The binder covers a patch of the ADR1-like disease resistance protein from Cryptomeria japonica that takes in a short strand, its flanking loops and a small helical stretch.

Target sequence: MPSALSLSITNCHLLQNLPYDLGNISQLRILMLSALPGLKELPVSIGKLEELEYLDISVCERLKELPKEIGQLKKLREFDTRGCSRLRRLPTAVCELSSLKLVVCDEKIGKQWMRAKNISIPELTVEIVEARFSLEWLDD

Starting binder, a 72-residue minibinder: MIRRIVNRDRMLFNNEGLSEEEMEELLRLAEKIFGPEARPALDEVRERVRRGERPREVEVYWDGERFRPIVR

Predicted structure:
């Protein structure tokens, strides 16, 4: 049996958009889009990734919203959104992520994930991570 | 400073078991993401696959001067 197909795109500071063709990789089970500081949005084609089980968009600091098509990811089990400092509102479509077992998120979005859990995803664990903060620590 | 990240623009596929056709689809995506400057590195991956290699993992990264492939 083949192992799960995964794709990781990291630290591409000039990348501002992901091509629509990303959604054509229909067998993709693992997608990591980490530390993409210029990325402002995910392509609506993200919803075509019907086999996707794990999505990591951590440290995409300019990402302000998720497309409603995110709700089409019916096999998504884990979703890591930590460090998306501008992500303040979730689309209501996140309630459609019926297989979601774990979301990792910053404090500011945690109440919205808890609301989605309470409305439609009772098995969901919402893991809220404290902002890596104290800039004084970073200056040590 | 030696621990400084030397690979700032990086794409990694974990693709054990992909057909040649599926690999080509991923390589075309990589070219759209990184642009034509990545073509020589992607062509090297294509050639290795044409010769019969079945990589479990393909990485394409910018080394400061050009895109380089790592094929495992």
């Amino acid at each position: 049996m083949p192992s799960a197909l995964s794709l990781s795109i990291t630290n591409c500071h000039l990348l501002q958009n992901l091509p629509y063709d990303l959604g054509n990789i229909s067998q993709l089970r693992i997608l990591m889009l980490s530390a993409l500081p210029g990325l402002k949005e995910l392509p609506v084609s993200i919803g075509k990734l019907e086999e996707l089980e794990y999505l990591d968009i951590s440290v995409c600091e300019r990402l302000k919203e998720l497309p409603k098509e995110i709700g089409q990811l019916k096999k998504l089990r884990e979703f890591d959104t930590r460090g998306c400092s501008r992500l303040r509102r979730l689309p209501t479509a996140v309630c459609e992520l019926s297989s979601l077992k774990l979301v990792v998120c910053d404090e500011k979005i945690g109440k919205q994930w808890m609301r989605a859990k309470n409305i439609s995803i009772p098995e969901l664990t919402v893991e809220i991570v404290e902002a890596r903060f104290s800039l004084e620590w970073l200056d040590d | 400073m030696i621990r400084r990240i030397v690979n700032r623009d990086r794409m990694l596929f974990n693709n054990e078991g992909l057909s040649e056709e599926e690999m080509e689809e991923l390589l075309r995506l990589a070219e759209k993401i990184f642009g034509p400057e990545a073509r020589p590195a992607l062509d090297e991956v294509r050639e290795r696959v044409r010769r019969g290699e079945r990589p479990r993992e393909v990485e394409v990264y910018w080394d400061g001067e050009r895109f380089r492939p790592i094929v495992r």

Every structure here, and every verdict on whether binding rises, falls or holds, is computed rather than measured. Each design adds mutations to the baseline, meaning the best binder so far, and is compared with it. Mutations always refer to the binder.

Would N14S, L26Q and L29I together disrupt binding to the target?

Prediction: Yes, severely. In the baseline, strand residue N14 makes a backbone hydrogen bond with target S6. On the binder's helix, L26 rests on target I25, while L29 meets target P19, D21, L22 and I25. The variant has no reliable docked position. A polar glutamine and a differently branched isoleucine may spoil this largely greasy contact, though no single mutation can be blamed.

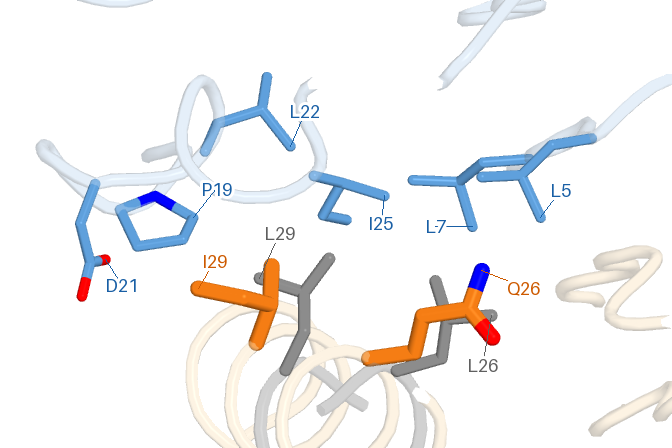
L29I and L26Q near target P19, L22 and I25, with old side chains gray, new ones orange and target residues blue. The close-ups each come from a single predicted structure, whose polar contacts are dashed; the text goes by what most predictions agree on, which may be fewer bonds.

Is the E25Q, L26Y, I33M variant expected to keep, gain or lose binding?

Prediction: Likely to lose a great deal. All three sites are helical: E25 grazes target N24, L26 touches target I25, and I33 lies against target L15 and P19. The model cannot place the variant with confidence. Bulky tyrosine or long, flexible methionine may fit these nonpolar spots poorly.

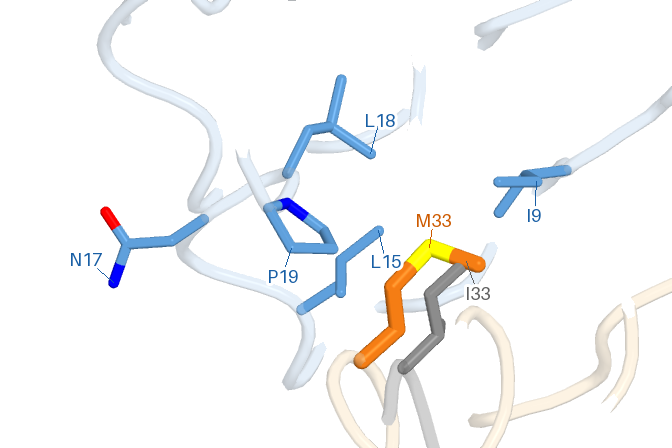
I33M beside target I9, L15 and P19.

Are L12T, F13P and L18T likely to make the binder stickier?

Prediction: No, far less sticky. L12 pairs its backbone with target S8, neighboring F13 leans on target L7, and loop residue L18 touches target L5. No dependable complex emerges. Proline is a natural suspect, since it removes the aromatic ring and lacks the amide hydrogen that strands use for pairing.

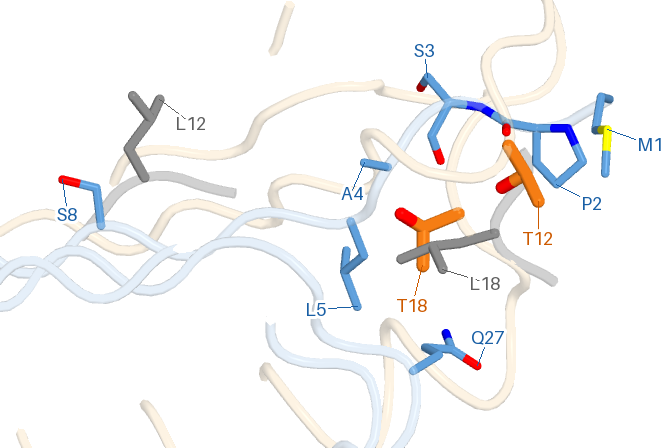
L12T and L18T, overlaid on the baseline pose, near target L5 and S8.

Does binding get worse or better with R10L, E25D and K32R?

Prediction: Worse, most likely. Strand residue R10 has a backbone hydrogen bond with target T10, whereas leucine only brushes target S8 and I9. On the helix, D25 loses the faint touch on target N24. R32 retains lysine's salt bridge to target D21 and its contact with target P19, but both it and L29 stop packing against D21. Preserving the charge pair apparently cannot offset the looser fit.

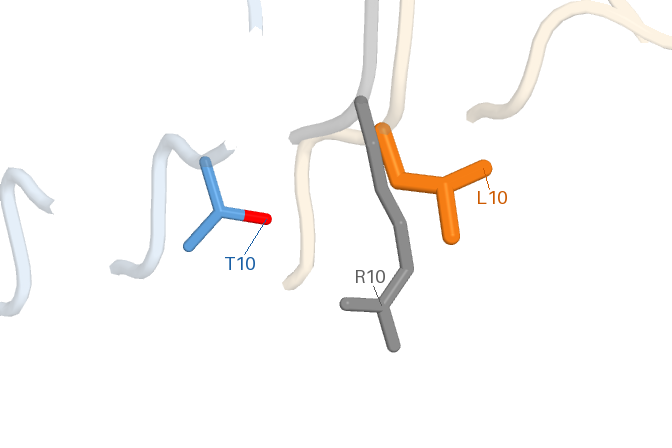
R10L beside target T10.

Would R8H, R10M and E22D disrupt binding?

Prediction: No, binding looks about the same, although the binder shifts. Loop residue 8 moves from skimming target T10 and N11 to resting on target C12. M10 trades the backbone bond with target T10 for packing on target L7, and helix residue D22 hydrogen-bonds to target Q27, which glutamate hardly reached. Meanwhile, D9 leaves target C12 and M11 leaves target L7. Gains and losses seem to cancel, and the baseline stays.

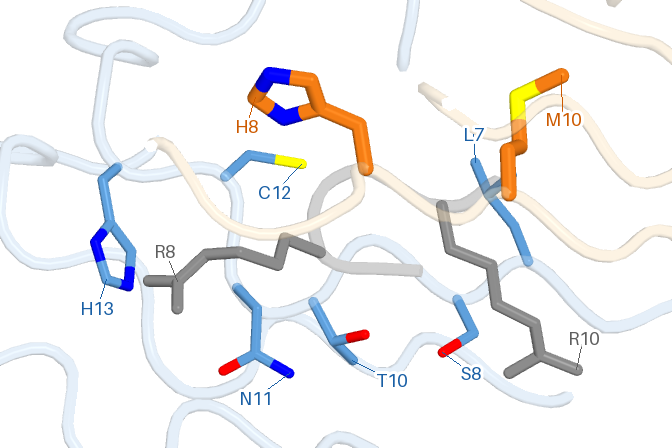
R8H and R10M near target L7, T10 and C12, with the baseline binder overlaid on the new pose.

Should the R8K, F13Y variant keep, gain or lose binding?

Prediction: Likely to lose binding. In the loop, K8 retains only a glancing contact with target T10, where arginine also reached target N11. In the strand, Y13 gives up phenylalanine's packing on target L7. Tyrosine's added hydroxyl may be unwelcome beside that leucine, as burying a polar group without a partner is costly.

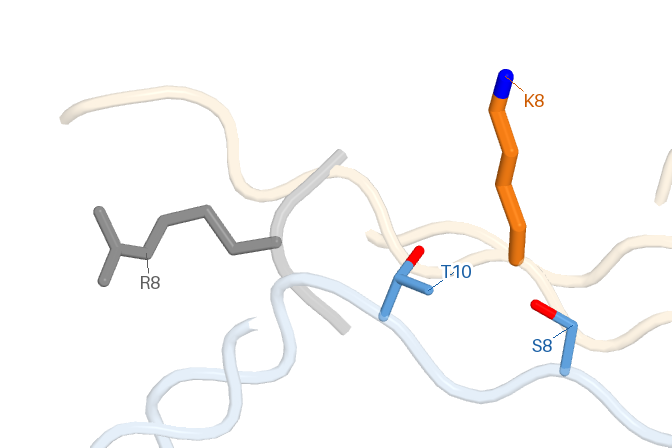
R8K near target S8 and T10, with the baseline binder overlaid on the new pose.

Would I5T, L26M and L29S make the binder stickier?

Prediction: No, much less sticky. Loop residue I5 scarcely meets target N11, but the two helix leucines cover the area around target P19, L22 and I25. The variant finds no convincing pose. Small, polar serine would plausibly leave much of the surface under L29 uncovered.

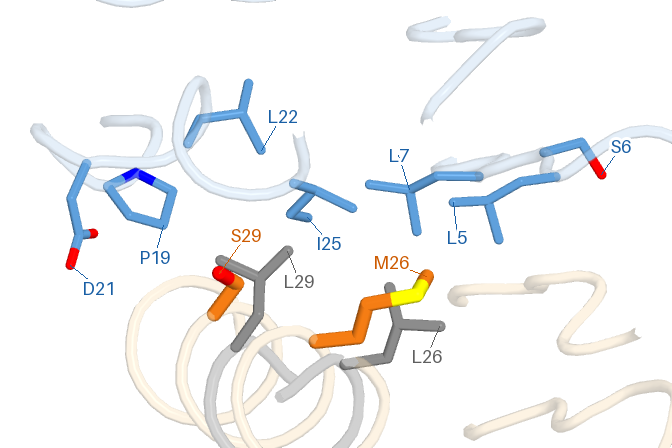
L29S and L26M near target P19, L22 and I25.

Is binding worse or better with I5H, E16D and L26H?

Prediction: Much worse, most likely. Besides I5's light touch on target N11, the mutations affect loop residue E16, which packs against and hydrogen-bonds to target S3, and L26, which sits on target I25. Docking becomes uncertain. Aspartate may be too short, and histidine too polar for an isoleucine partner. Every L26 replacement so far accompanies a large predicted loss, though never as the only mutation.

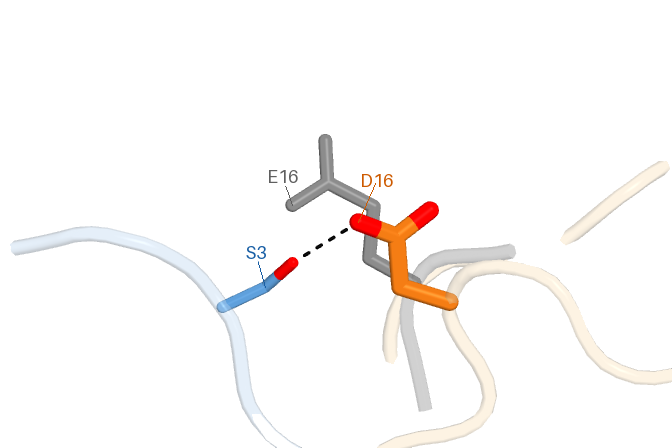
E16D beside target S3.

Would M11A and L12P disrupt binding?

Prediction: Yes, drastically. These strand residues supply packing on target L7 and backbone pairing with target S8, respectively, and the variant has no trustworthy pose. Alanine removes most of methionine's reach, while proline cannot donate a backbone hydrogen bond, so both kinds of contact probably suffer.

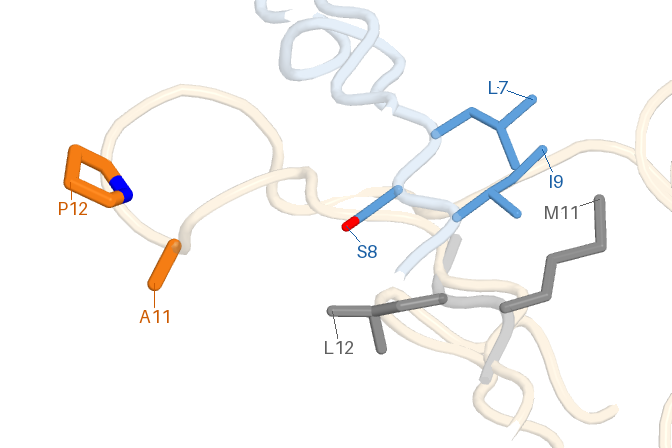
M11A and L12P, overlaid on the baseline pose, near target L7, S8 and I9.

Is the D9W, M11F, I33V variant expected to keep, gain or lose binding?

Prediction: Likely to lose binding. Loop residue 9 leaves target C12 and, as tryptophan, settles on target L7 and I9. F11 still meets target L7, and helix residue V33 still meets target L15 and P19. However, the strand slips: R10 now pairs with target S8 and L12 with target S6, while L29 loses target D21. The large rings may encourage this less favorable alignment.

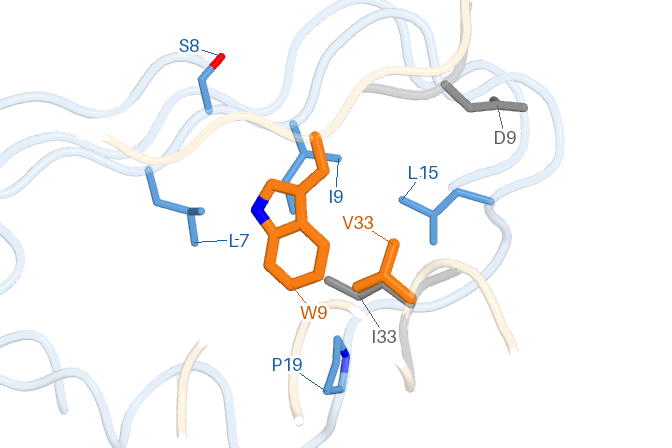
D9W and I33V near target L7, I9, L15 and P19, with the baseline binder overlaid on the new pose.

Are R10V, F13Q and L29W likely to make the binder stickier?

Prediction: No, far less sticky. The original residues provide strand pairing with target T10, packing on target L7, and helix contact around target P19 and L22. The model offers no firm placement for their replacements. Glutamine is a poor substitute for a greasy ring, and tryptophan may crowd the space that leucine fills.

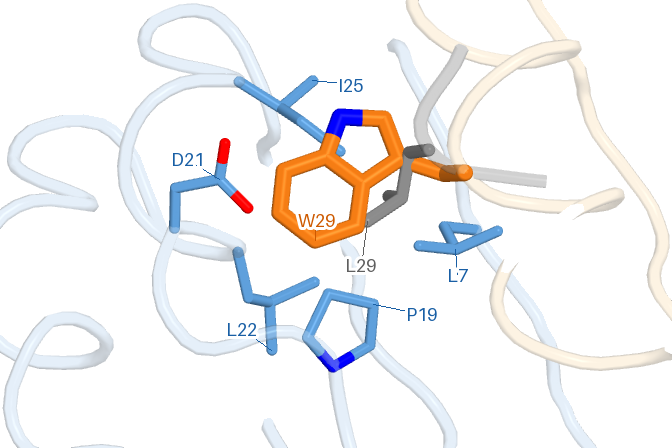
L29W near target P19, D21, L22 and I25.

Does binding get worse or better with N14S, E22L and E25Q?

Prediction: Much better, most likely. S14 preserves the strand's backbone bond with target S6. On the helix, residue 22 goes from a charged side chain grazing target Q27 to a leucine packed on target L5. Q25 now hydrogen-bonds to the backbone of target N24 and lies against target I25. Binder N15 also gains contact with target L5, and E16 makes a backbone hydrogen bond to target S3.

Replacing two charges probably helps the helix settle on nonpolar surface, though the credit is shared. N14S and E25Q also appeared in poorly ranked designs, so a mutation's company matters. This design becomes the baseline.

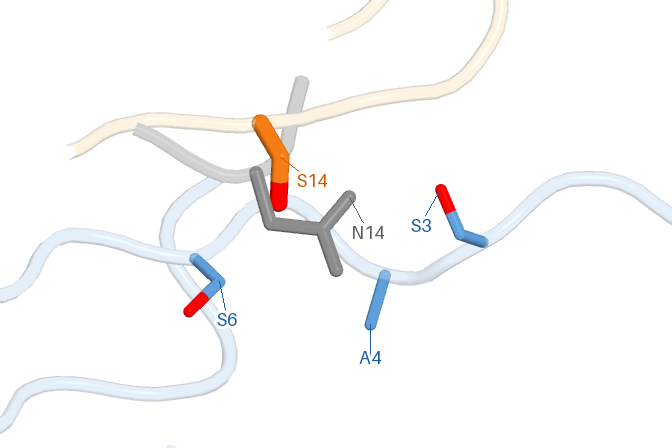
N14S near target S3, A4 and S6.

Would M11G and L22V disrupt binding?

Prediction: Yes, severely. Strand residue M11 covers target L7, and the binder's newly acquired L22 covers target L5. With both shortened, no credible pose remains. Glycine offers no side chain and makes strands floppier, while valine may fall short of its partner.

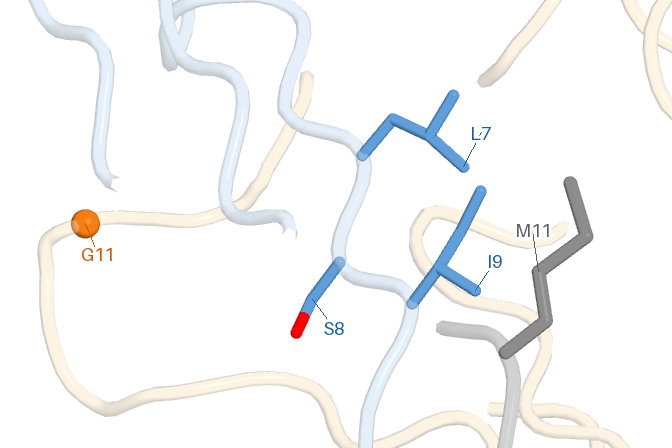
M11G, overlaid on the baseline pose, near target L7, S8 and I9.

Should the R8V, L12S, I33V variant keep, gain or lose binding?

Prediction: Likely to gain binding. Loop residue V8 forms a backbone hydrogen bond to target N11, which arginine merely skimmed. S12 maintains strand pairing with target S8, and helix residue V33 covers target I9, L15 and P19 as isoleucine does. M11 additionally reaches target I9. The smaller side chains may let the binder nestle closer. All three mutations enter the baseline.

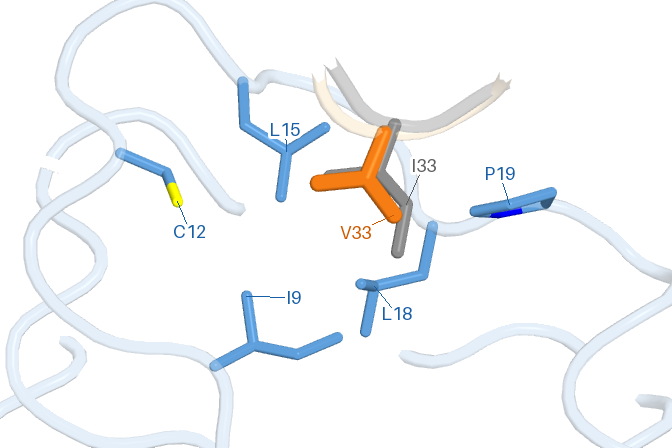
I33V near target I9, L15 and P19.

Would N7T, V8E and D9L make the binder stickier?

Prediction: No, much less sticky. In this loop, T7 improves on asparagine's faint contacts, bonding to the backbone of target N11 and touching target C12. But E8 loses the hydrogen bond to target N11, as does binder V6, and E16 leaves target P2. L9 packs on target I9, abandoning aspartate's hydrogen bonds to the backbone of target C12 and H13. That polar network appears more valuable than the new contacts.

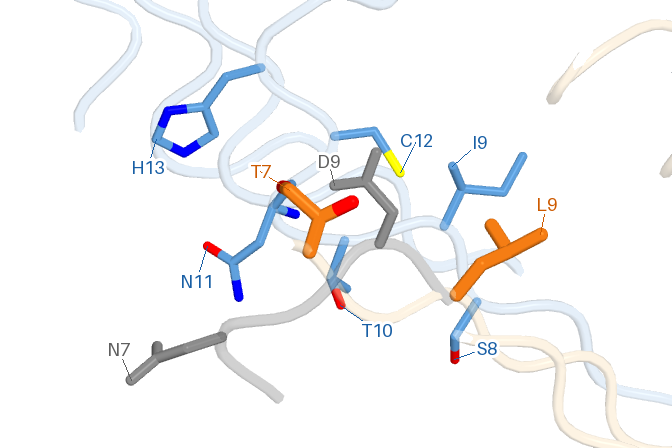
D9L and N7T near target I9, N11, C12 and H13, with the baseline binder overlaid on the new pose.

Is binding worse or better with V6I, R10H and F13Y?

Prediction: Far worse, most likely, and the binder docks differently. Loop residue 6 loses its backbone bond to target N11, and strand residue 10 loses its pairing with target T10. Y13 leaves target L7 and just brushes target S3. With several anchors gone together, the cause cannot be singled out.

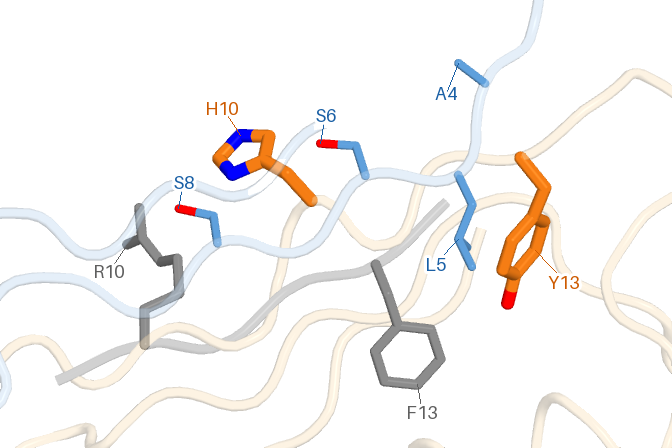
R10H and F13Y near target L5, S6 and S8, with the baseline binder overlaid on the new pose.

Would I5V, F13Y and Q25E disrupt binding?

Prediction: Yes, greatly. Loop position 5 has no lasting target contact either way. Y13 again comes off target L7, while helix residue E25 loses glutamine's hydrogen bond to target N24 and its packing on target I25. Unlike glutamine, a charged glutamate side chain cannot donate to a backbone carbonyl. The binder shifts, and V6, D9 and E16 lose contacts with target N11, H13 and P2, respectively.

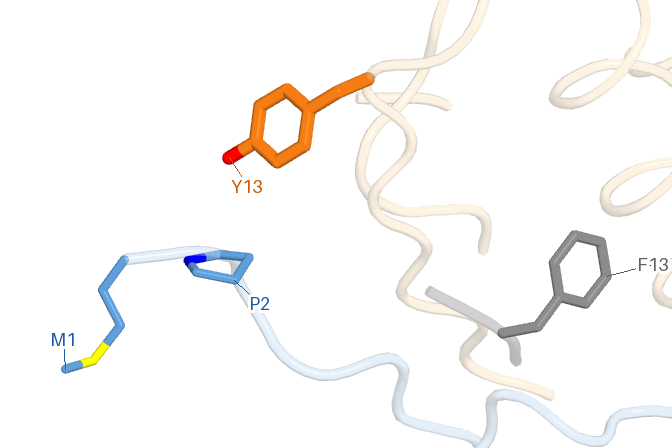
F13Y near target M1 and P2, with the baseline binder overlaid on the new pose.

Is the G17I, L18I variant expected to keep, gain or lose binding?

Prediction: Likely to gain binding. Both sites lie in the loop between strand and helix. Position 17 has no stable target contact before or after, and position 18 loses a marginal touch on target L5. The contacts do not explain the gain, although a stiffer loop is one possibility. Both mutations are kept.

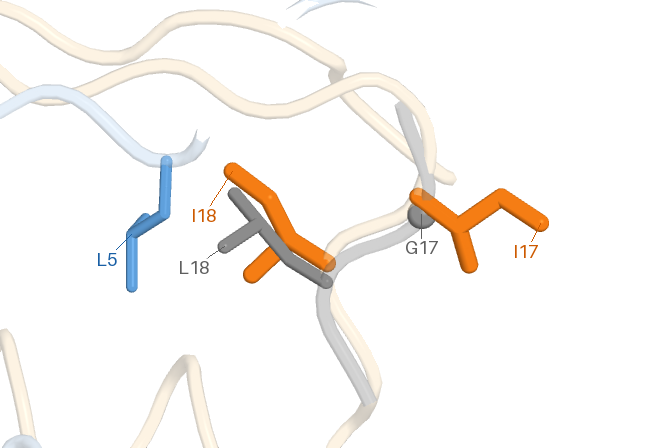
L18I and G17I near target L5.

That design is the best overall, with a confidently modelled interface and far better predicted binding than the starting binder. It carries R8V, L12S, N14S, G17I, L18I, E22L, E25Q and I33V.

Final binder: MIRRIVNVDRMSFSNEIISEELMEQLLRLAEKVFGPEARPALDEVRERVRRGERPREVEVYWDGERFRPIVR

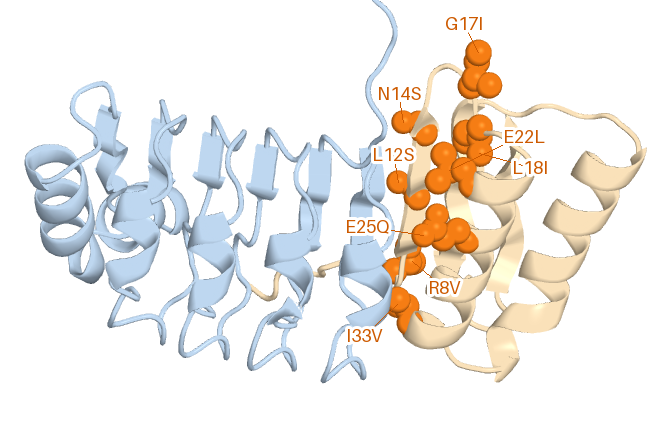
The final complex, with the target pale blue, the binder pale orange and side chains that differ from the start as orange spheres.

The predictions favor a binder that pairs strand to strand with this target and covers the neighboring nonpolar surface with a helix. Binder positions 10, 12 and 14 pair with target T10, S8 and S6 through the backbone, so serine suffices at 12 and 14, while arginine remains the best-supported choice at 10. Between them, methionine at 11 and phenylalanine at 13 supply greasy packing on target L7. At the strand's ends, V8 and D9 hydrogen-bond to the target loop from N11 to H13, while N15 and E16 hold target L5 and S3.

On the helix, the models favor leucine at 22, 26 and 29 against target L5, I25 and the P19 area, respectively, and a branched nonpolar residue at 33. Neutral glutamine at 25 suits target N24, lysine at 32 pairs with target D21, and F34 rests on target C12.

The predictions argue against proline in the strand, shrinking M11, tyrosine at 13, greasy replacements for D9, and replacing L26 or L29. Because these mutations were always tried in combination, each warning is an inference from the company it keeps.